The target is an MH1 domain-containing protein from Spirurina.

Target sequence: MSVHAVDSLVKKLKKKKVGQGTIEDLEFALANPGSHSKCVTIPRSLDGRLQVSHRKGLPHVIYCRVWRWPDLQSHHELKPLPDCLYPYDSKNQLICINPYHYQRIEPQVSNINCLQ

Starting minibinder sequence: QRRRSREIKRLAREYERLVSLRQEIRREARAKGYSKSNRRYRRLDRIVSEAIPRVIIRLLRALAND

The predicted pose of the binder on its target:
């Protein structure tokens, strides 16, 4: 599963002619989580989803799950960082899949004061 | 190459094992009522959580060299 997602991404990054971010830029981001890193983009599909093997999902969720949070459930747990130029929620033809351009937000219990 | 394919498969299995182990550690801590400050839980979770990104980066590198 994760191997297929990584292999698919490597192939897309090697073939792409538009956008920004190389495999080396992705490696830098993964190795240096506290440092500023470049957007790593892929083209957005018509429905905004990416198929990997027999699964479909939002690209940024798939790769945030692969690299950072294997237990990530949905895009509602993610918020793009302000410096990301191609966040998933833009209308751009490109979408950033650099997992360090997204922040995981906990779906906190809405009544935190009630839990005390 | 055949050697790279075996390495990719080994790395993928190691990644899956580490994720499963971390889930097991976290499940056991909840079942036994360990707090996040519990020393044994914290050490085990840290070891596994630090290993996962190292395996992932090696997997990326192995696939990129094809």
């Amino acid at each position: 599963m994760s191997v297929h997602a990584v292999d698919s991404l490597v192939k897309k990054l090697k073939k792409k002619k538009v956008g920004q971010g190389t495999i080396e830029d992705l490696e830098f981001a993964l190795a240096n989580p506290g440092s500023h890193s470049k957007c790593v983009t892929i083209p957005r599909s018509l429905d905004g989803r990416l198929q990997v093997s027999h699964r479909k999902g939002l690209p940024h969720v798939i790769y945030c799950r692969v690299w950072r949070w294997p237990d990530l459930q949905s895009h509602h747990e993610l918020k793009p960082l302000p410096d990301c130029l191609y966040p998933y929620d833009s209308k751009n033809q490109l979408i950033c899949i650099n997992p360090y351009h997204y922040q995981r937000i906990e779906p906190q219990v809405s009544n935190i004061n009630c839990l005390q | 190459q055949r050697r790279r394919s075996r390495e990719i498969k080994r790395l993928a299995r190691e990644y899956e094992r580490l994720v499963s182990l971390r889930q097991e550690i976290r499940r056991e801590a909840r079942a036994k009522g360990y707090s996040k400050s519990n020393r044994r839980y914290r050490r085990l979770d840290r070891i596994v959580s630090e290993a996962i990104p190292r395996v992932i980066i090696r997997l990326l590198r192995a696939l990129a060299n094809d």

All structures and binding effects here are computed rather than measured, so they may be mistaken.

Q: What happens with R22->Y, in the binder's first helix?

A: The result is a large predicted gain over the starting design. The arginine only grazes target P70, whereas the tyrosine lies against P70 and D71 in a target loop and hydrogen-bonds to D71. An aromatic ring is a good partner for proline, and combining that fit with a hydrogen bond plausibly explains the gain. Binder P53 and I56 also meet target L30, while binder L60 trades target W67 for V6. This mutant becomes the working design.

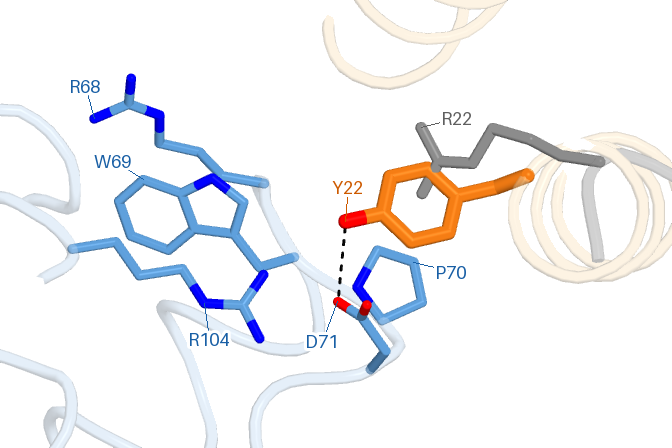
R22->Y near target R68, W69, P70, D71 and R104, with the old side chain gray, the new one orange and target residues blue. The close-ups each come from a single predicted structure, whose polar contacts are dashed; the description keeps to bonds found in a majority of the models.

Q: How does Y15->R, earlier in the same helix, compare with the working design?

A: It is computed to be unfavorable. Both side chains contact target S2 and V66 and hydrogen-bond to the V66 backbone, and arginine adds a bond to the backbone of target R65. Binder L59 and L60 find new partners, but binder P53 and I56 leave target L30. The extra bond may not repay the cost of replacing a ring with a partly buried charge. Y15 stays.

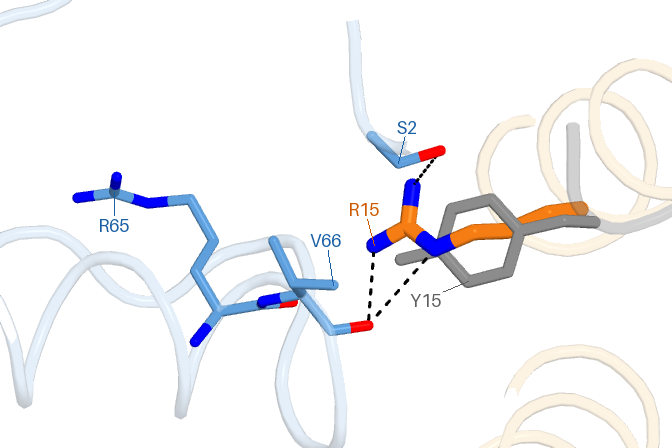
Y15->R beside target S2, R65 and V66.

Q: What does an acidic side chain do in the first helix, with A12->D?

A: The substitution is computed to be neutral. Aspartate rests against target V3, which alanine hardly reaches, but a carboxylate has little to offer a valine. Binder P53 and I56 also lose target L30, and binder L60 loses target E27. The working design keeps A12.

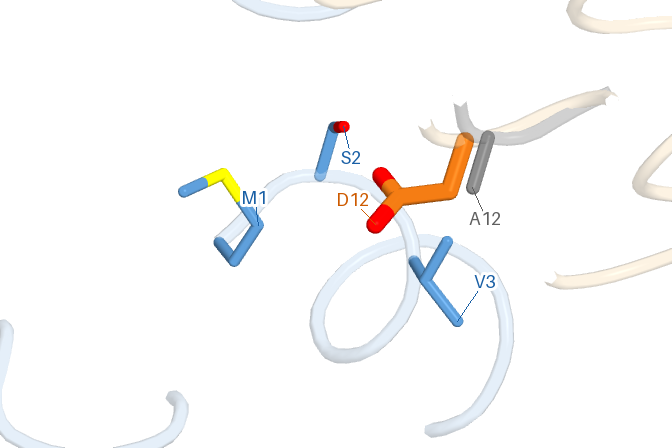
A12->D with target M1, S2 and V3.

Q: And A64->S, at the end of the binder's second helix?

A: Predicted binding is about the same. Either residue sits against target I23 and hydrogen-bonds to target K14. That bond uses the binder's backbone, so the added hydroxyl has no evident job. A64 remains.

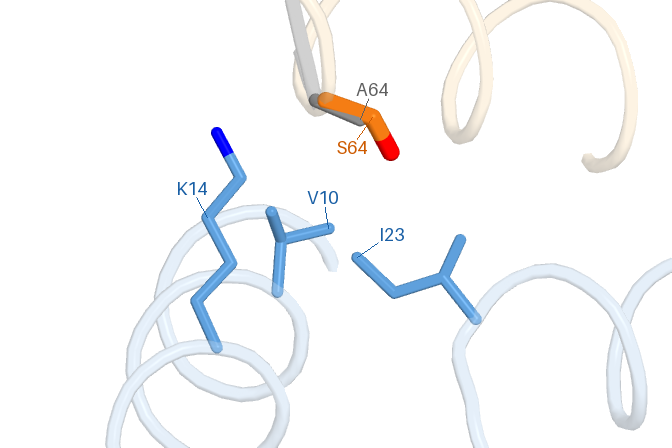
A64->S near target V10, K14 and I23.

Q: Suppose a mutant combines E16->R in the first helix with S35->H in the connecting loop. What follows?

A: The pair is computed to be neutral. Binder E16 only brushes target S2, its replacement finds no lasting partner, and position 35 has none before or after. Even a charge reversal can apparently pass unnoticed at the margin of an interface. Neither substitution is kept.

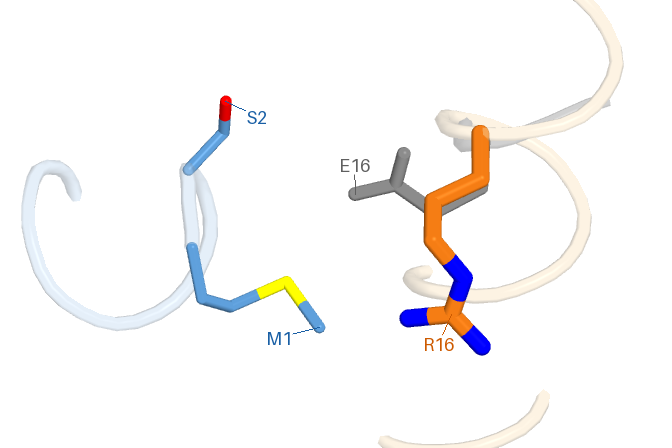
E16->R with target M1 and S2.

Q: What about K36->N, in the binder's loop?

A: There is no predicted gain or loss. Lysine lies against Q116, the last residue of the target chain, and asparagine scarcely reaches it. Chain ends are often mobile, so this contact may be worth little. K36 stays.

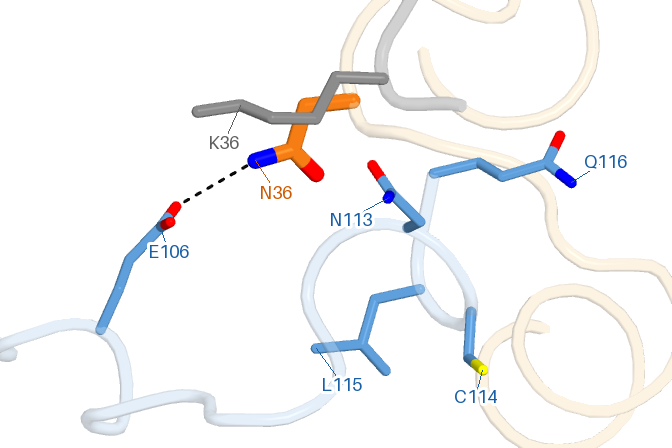
K36->N near target E106 and N113 through Q116.

Q: How does K36->T fare at the same position?

A: It too is computed to be neutral. The short, branched threonine has no stable contact with the target at all, which supports the idea that the contact with target Q116 is dispensable. The working design is unchanged.

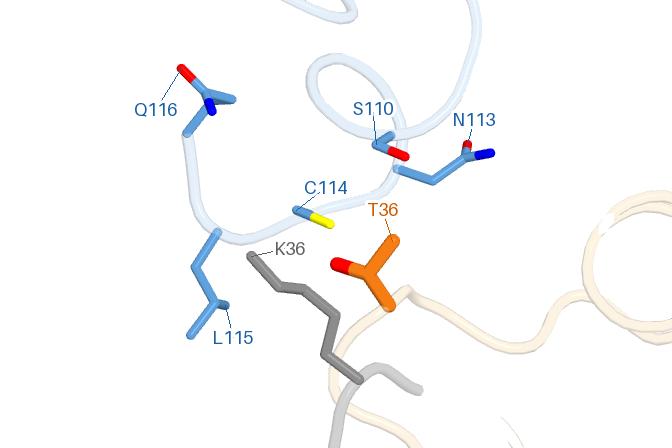
K36->T near target S110 and N113 through Q116.

Q: What comes of changing both helices, with Y22->N and L60->K?

A: This is a large predicted loss. The mutant cannot be placed reliably on the target, so only the old contacts can guide us. Binder Y22 engages target P70 and D71, while binder L60 nestles among target V6, L26 and E27. Asparagine removes the ring, and lysine brings a charge to a largely nonpolar patch. Either could be damaging, and their effects cannot be separated. Both are discarded.

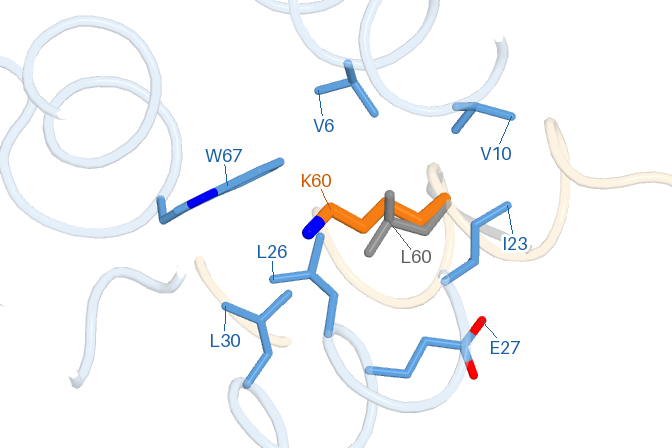
L60->K, overlaid on the earlier design's pose, among target V6, V10, I23, L26, E27, L30 and W67.

Q: What is the effect of D66->N, at the binder's C terminus?

A: Essentially none is predicted. Aspartate and asparagine both make only glancing contact with target K14, so removing the side chain's charge breaks no established salt bridge. D66 is retained.

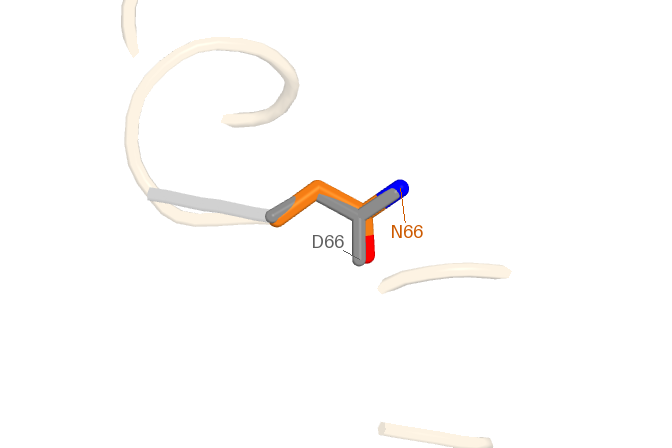
D66->N, with no target residue near enough to draw.

Q: What if the second helix takes an aromatic ring, through L63->F?

A: The mutant is computed to be neutral. Leucine contacts target V6 and D7, and phenylalanine extends along that target helix to V3 and V10. Elsewhere, binder R30 gains a salt bridge to target D71 and binder L60 loses target E27. The contacts do not explain why the wider coverage brings no benefit. L63 stays.

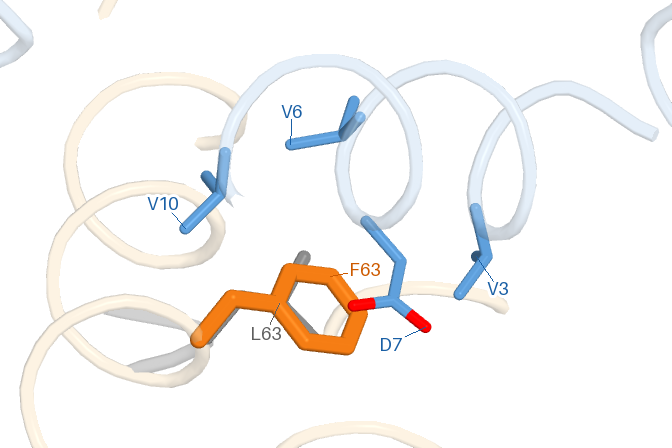
L63->F alongside target V3, V6, D7 and V10.

Q: How about exchanging one positive residue for another, with R30->K in the first helix?

A: Predicted binding holds level. In the working design, this arginine just skims target L115, and lysine makes no persistent contact, so there seems little to lose. The substitution is not carried forward.

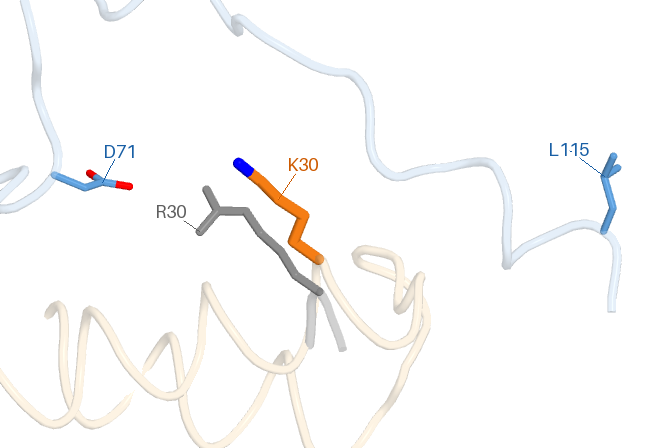
R30->K with target D71 and L115.

Q: What do Q23->L in the first helix and P53->N in the second do together?

A: They are computed to be favorable. Binder Q23 hardly meets target P70, while L23 settles against target D71. At binder position 53, proline's contact with target L30 gives way to a hydrogen bond from asparagine to that residue's backbone. Removing a proline may also let the helix form more regularly. Binder K36 gains a salt bridge to target E106, binder I56 shifts from target L30 to V66, and binder L59 reaches target V3, although binder L60 loses target V6. Neither substitution can be credited alone, and both join Y22 in the working design.

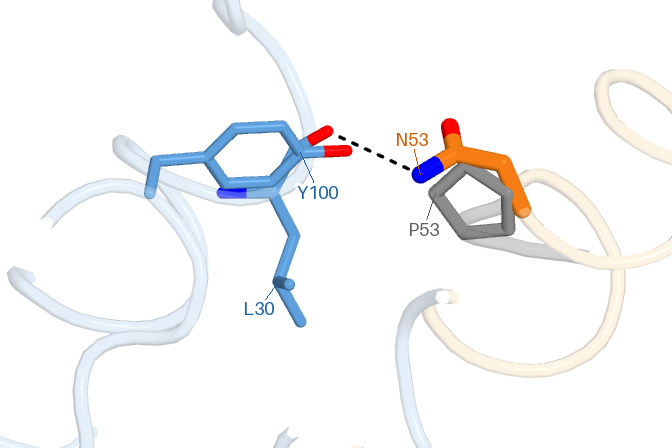
P53->N beside target L30 and Y100.

Q: What does S49->Q do, about a turn earlier in the second helix?

A: It is computed to be neutral. Serine has no regular partner, whereas the longer glutamine hydrogen-bonds to the backbone of target W67 and leans on target R68. Other contacts appear as well, but binder L60 loses target I23 and W67, and binder L59 loses target V3. The changes may simply cancel. S49 remains.

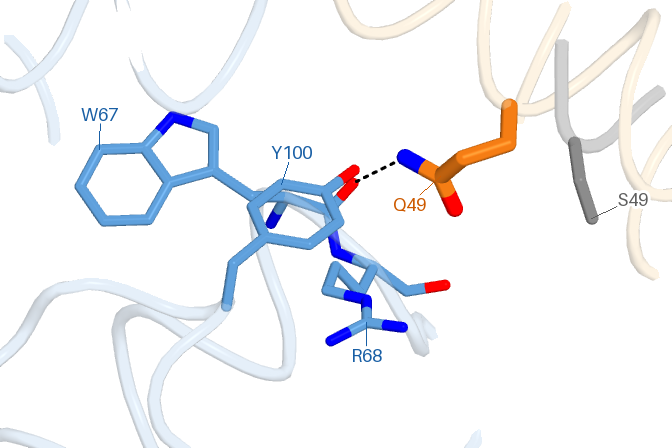
S49->Q near target W67, R68 and Y100.

Q: Where do R26->E in the first helix and L59->F in the second leave us?

A: With a predicted loss. Binder R26 forms salt bridges with target D71 and E106, despite lying near the positive target R104. Glutamate gives up those bridges and puts a negative charge beside D71, and the bridge from binder K36 to target E106 disappears too. Binder F59 keeps target V3 and adds V6. The charge reversal is the likelier cause, though the phenylalanine is not tested alone. Neither is adopted.

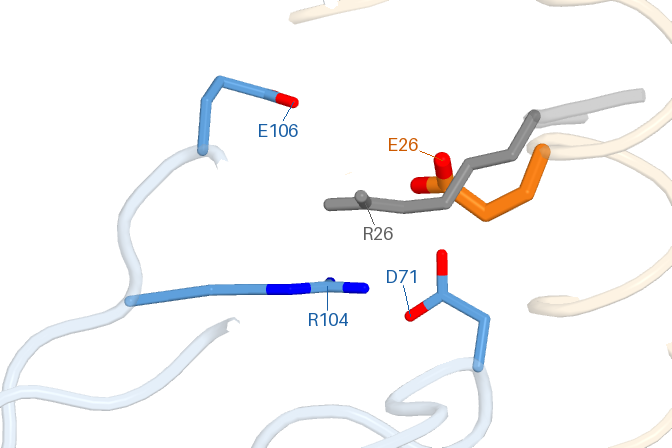
R26->E with target D71, R104 and E106.

Q: What happens when I57->R puts a charge into the second helix?

A: The substitution is computed to be favorable. Arginine preserves isoleucine's contacts with target L30 and A31, presumably through its hydrocarbon stem. The differences lie nearby: binder L60 regains target V6, and binder R61 fits less closely against target E27 but forms a salt bridge with target E24. Extra positive charge may suit this acidic stretch of helix, although R57 makes no salt bridge itself. It enters the working design.

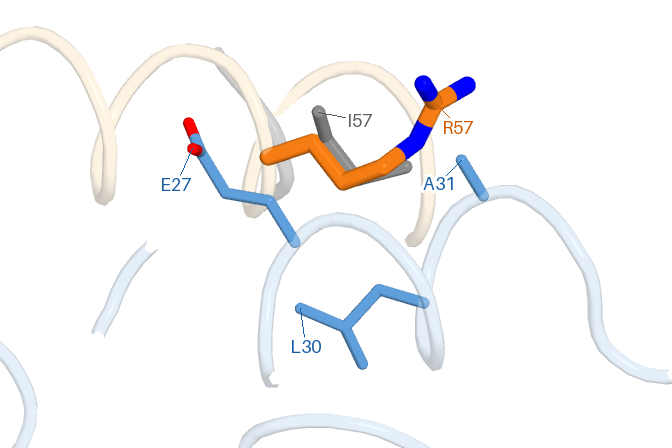
I57->R beside target E27, L30 and A31.

Q: Back in the binder's loop, what does K36->V do?

A: No appreciable change is predicted. Valine gives up the salt bridge to target E106 and makes a nonpolar contact with target I112. The exchange may be even, or this loop position may matter little, as the asparagine and threonine mutants also suggest. K36 is kept.

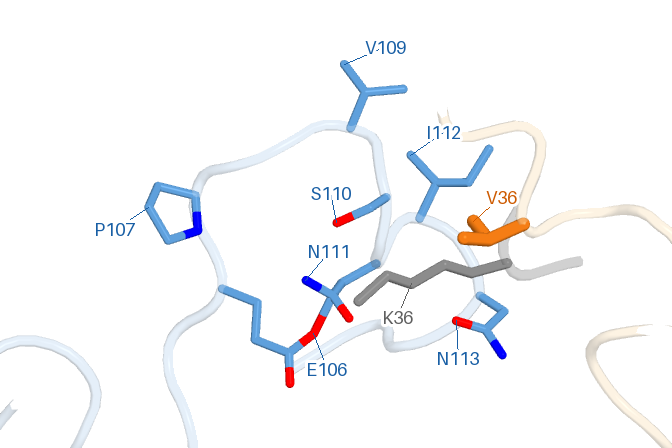
K36->V near target E106, P107 and V109 through N113.

Q: What follows from trimming a side chain early in the second helix, with R40->A?

A: The mutant is computed to be neutral. Neither residue holds a contact with the target, which probably explains why size and charge make so little difference here. R40 stays.

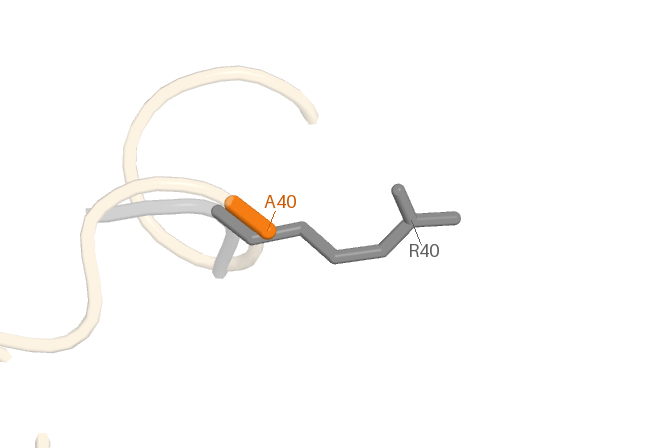
R40->A, with no target residue close enough to show.

Q: How does I56->M fare, farther along that helix?

A: It gives neither a predicted gain nor a loss. Isoleucine touches target V66 and W67, while the more flexible methionine keeps W67 and adds a backbone hydrogen bond with it. Among other shifts, binder Y15 moves its hydrogen bond from target V66 to S2, and binder N53 bonds to target Y100. The interface seems to rearrange to no net advantage, and I56 remains.

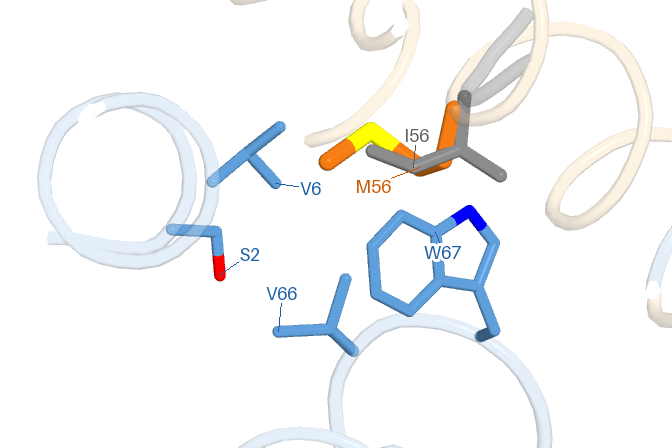
I56->M among target S2, V6, V66 and W67.

Q: And L63->Y, near the end of the second helix?

A: It is computed to be neutral. Tyrosine retains leucine's contacts with target V6 and D7 and adds V10. As with phenylalanine, the surface seems to accept a ring without rewarding it, so L63 stays.

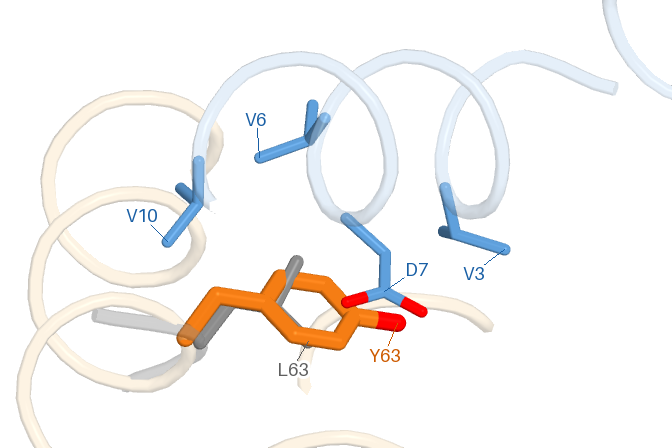
L63->Y alongside target V3, V6, D7 and V10.

The best design overall carries R22->Y, Q23->L, P53->N and I57->R. It shows a large predicted gain over the start, and its interface is modelled with confidence.

Final sequence: QRRRSREIKRLAREYERLVSLYLEIRREARAKGYSKSNRRYRRLDRIVSEAINRVIRRLLRALAND

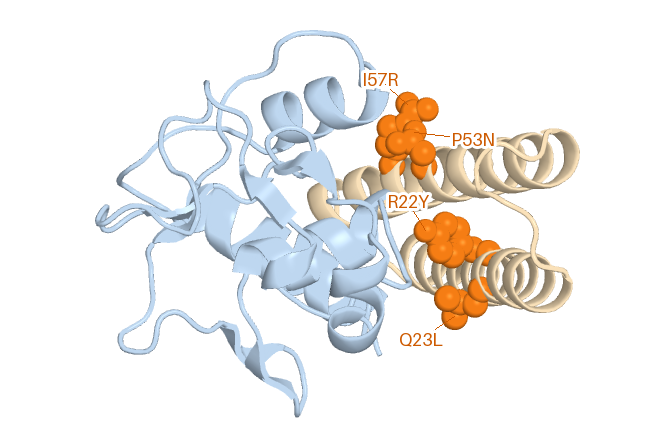
The whole final complex, with the target pale blue, the binder pale orange and side chains that differ from the start as orange spheres.

What, then, does this target want from a binder? On the binder's first helix, the predictions favor tyrosine at 22, the clearest single improvement, against target P70 and D71. They also prefer tyrosine to arginine at binder position 15, beside target S2 and V66. Binder V19 and L23 add nonpolar contact with the target's P70 and D71 loop, and binder R26 supplies a positive partner for D71.

On the second helix, the favored design places nonpolar side chains at 56, 59, 60 and 63, covering target V3, V6, I23, L26, V66 and W67. Binder R57 and R61 face the target helix bearing E24, E27 and L30. Binder N53 hydrogen-bonds to the backbone of target L30, though its predicted benefit is seen only together with L23.

The predictions argue against a negative charge at binder position 26, and against losing the ring at 22 while charging 60, with the caution that both lessons come from double mutants. They show little return from changing peripheral binder positions such as 16, 30, 35, 36, 40 and 66, or from adding bulk at 63, where leucine appears to be enough.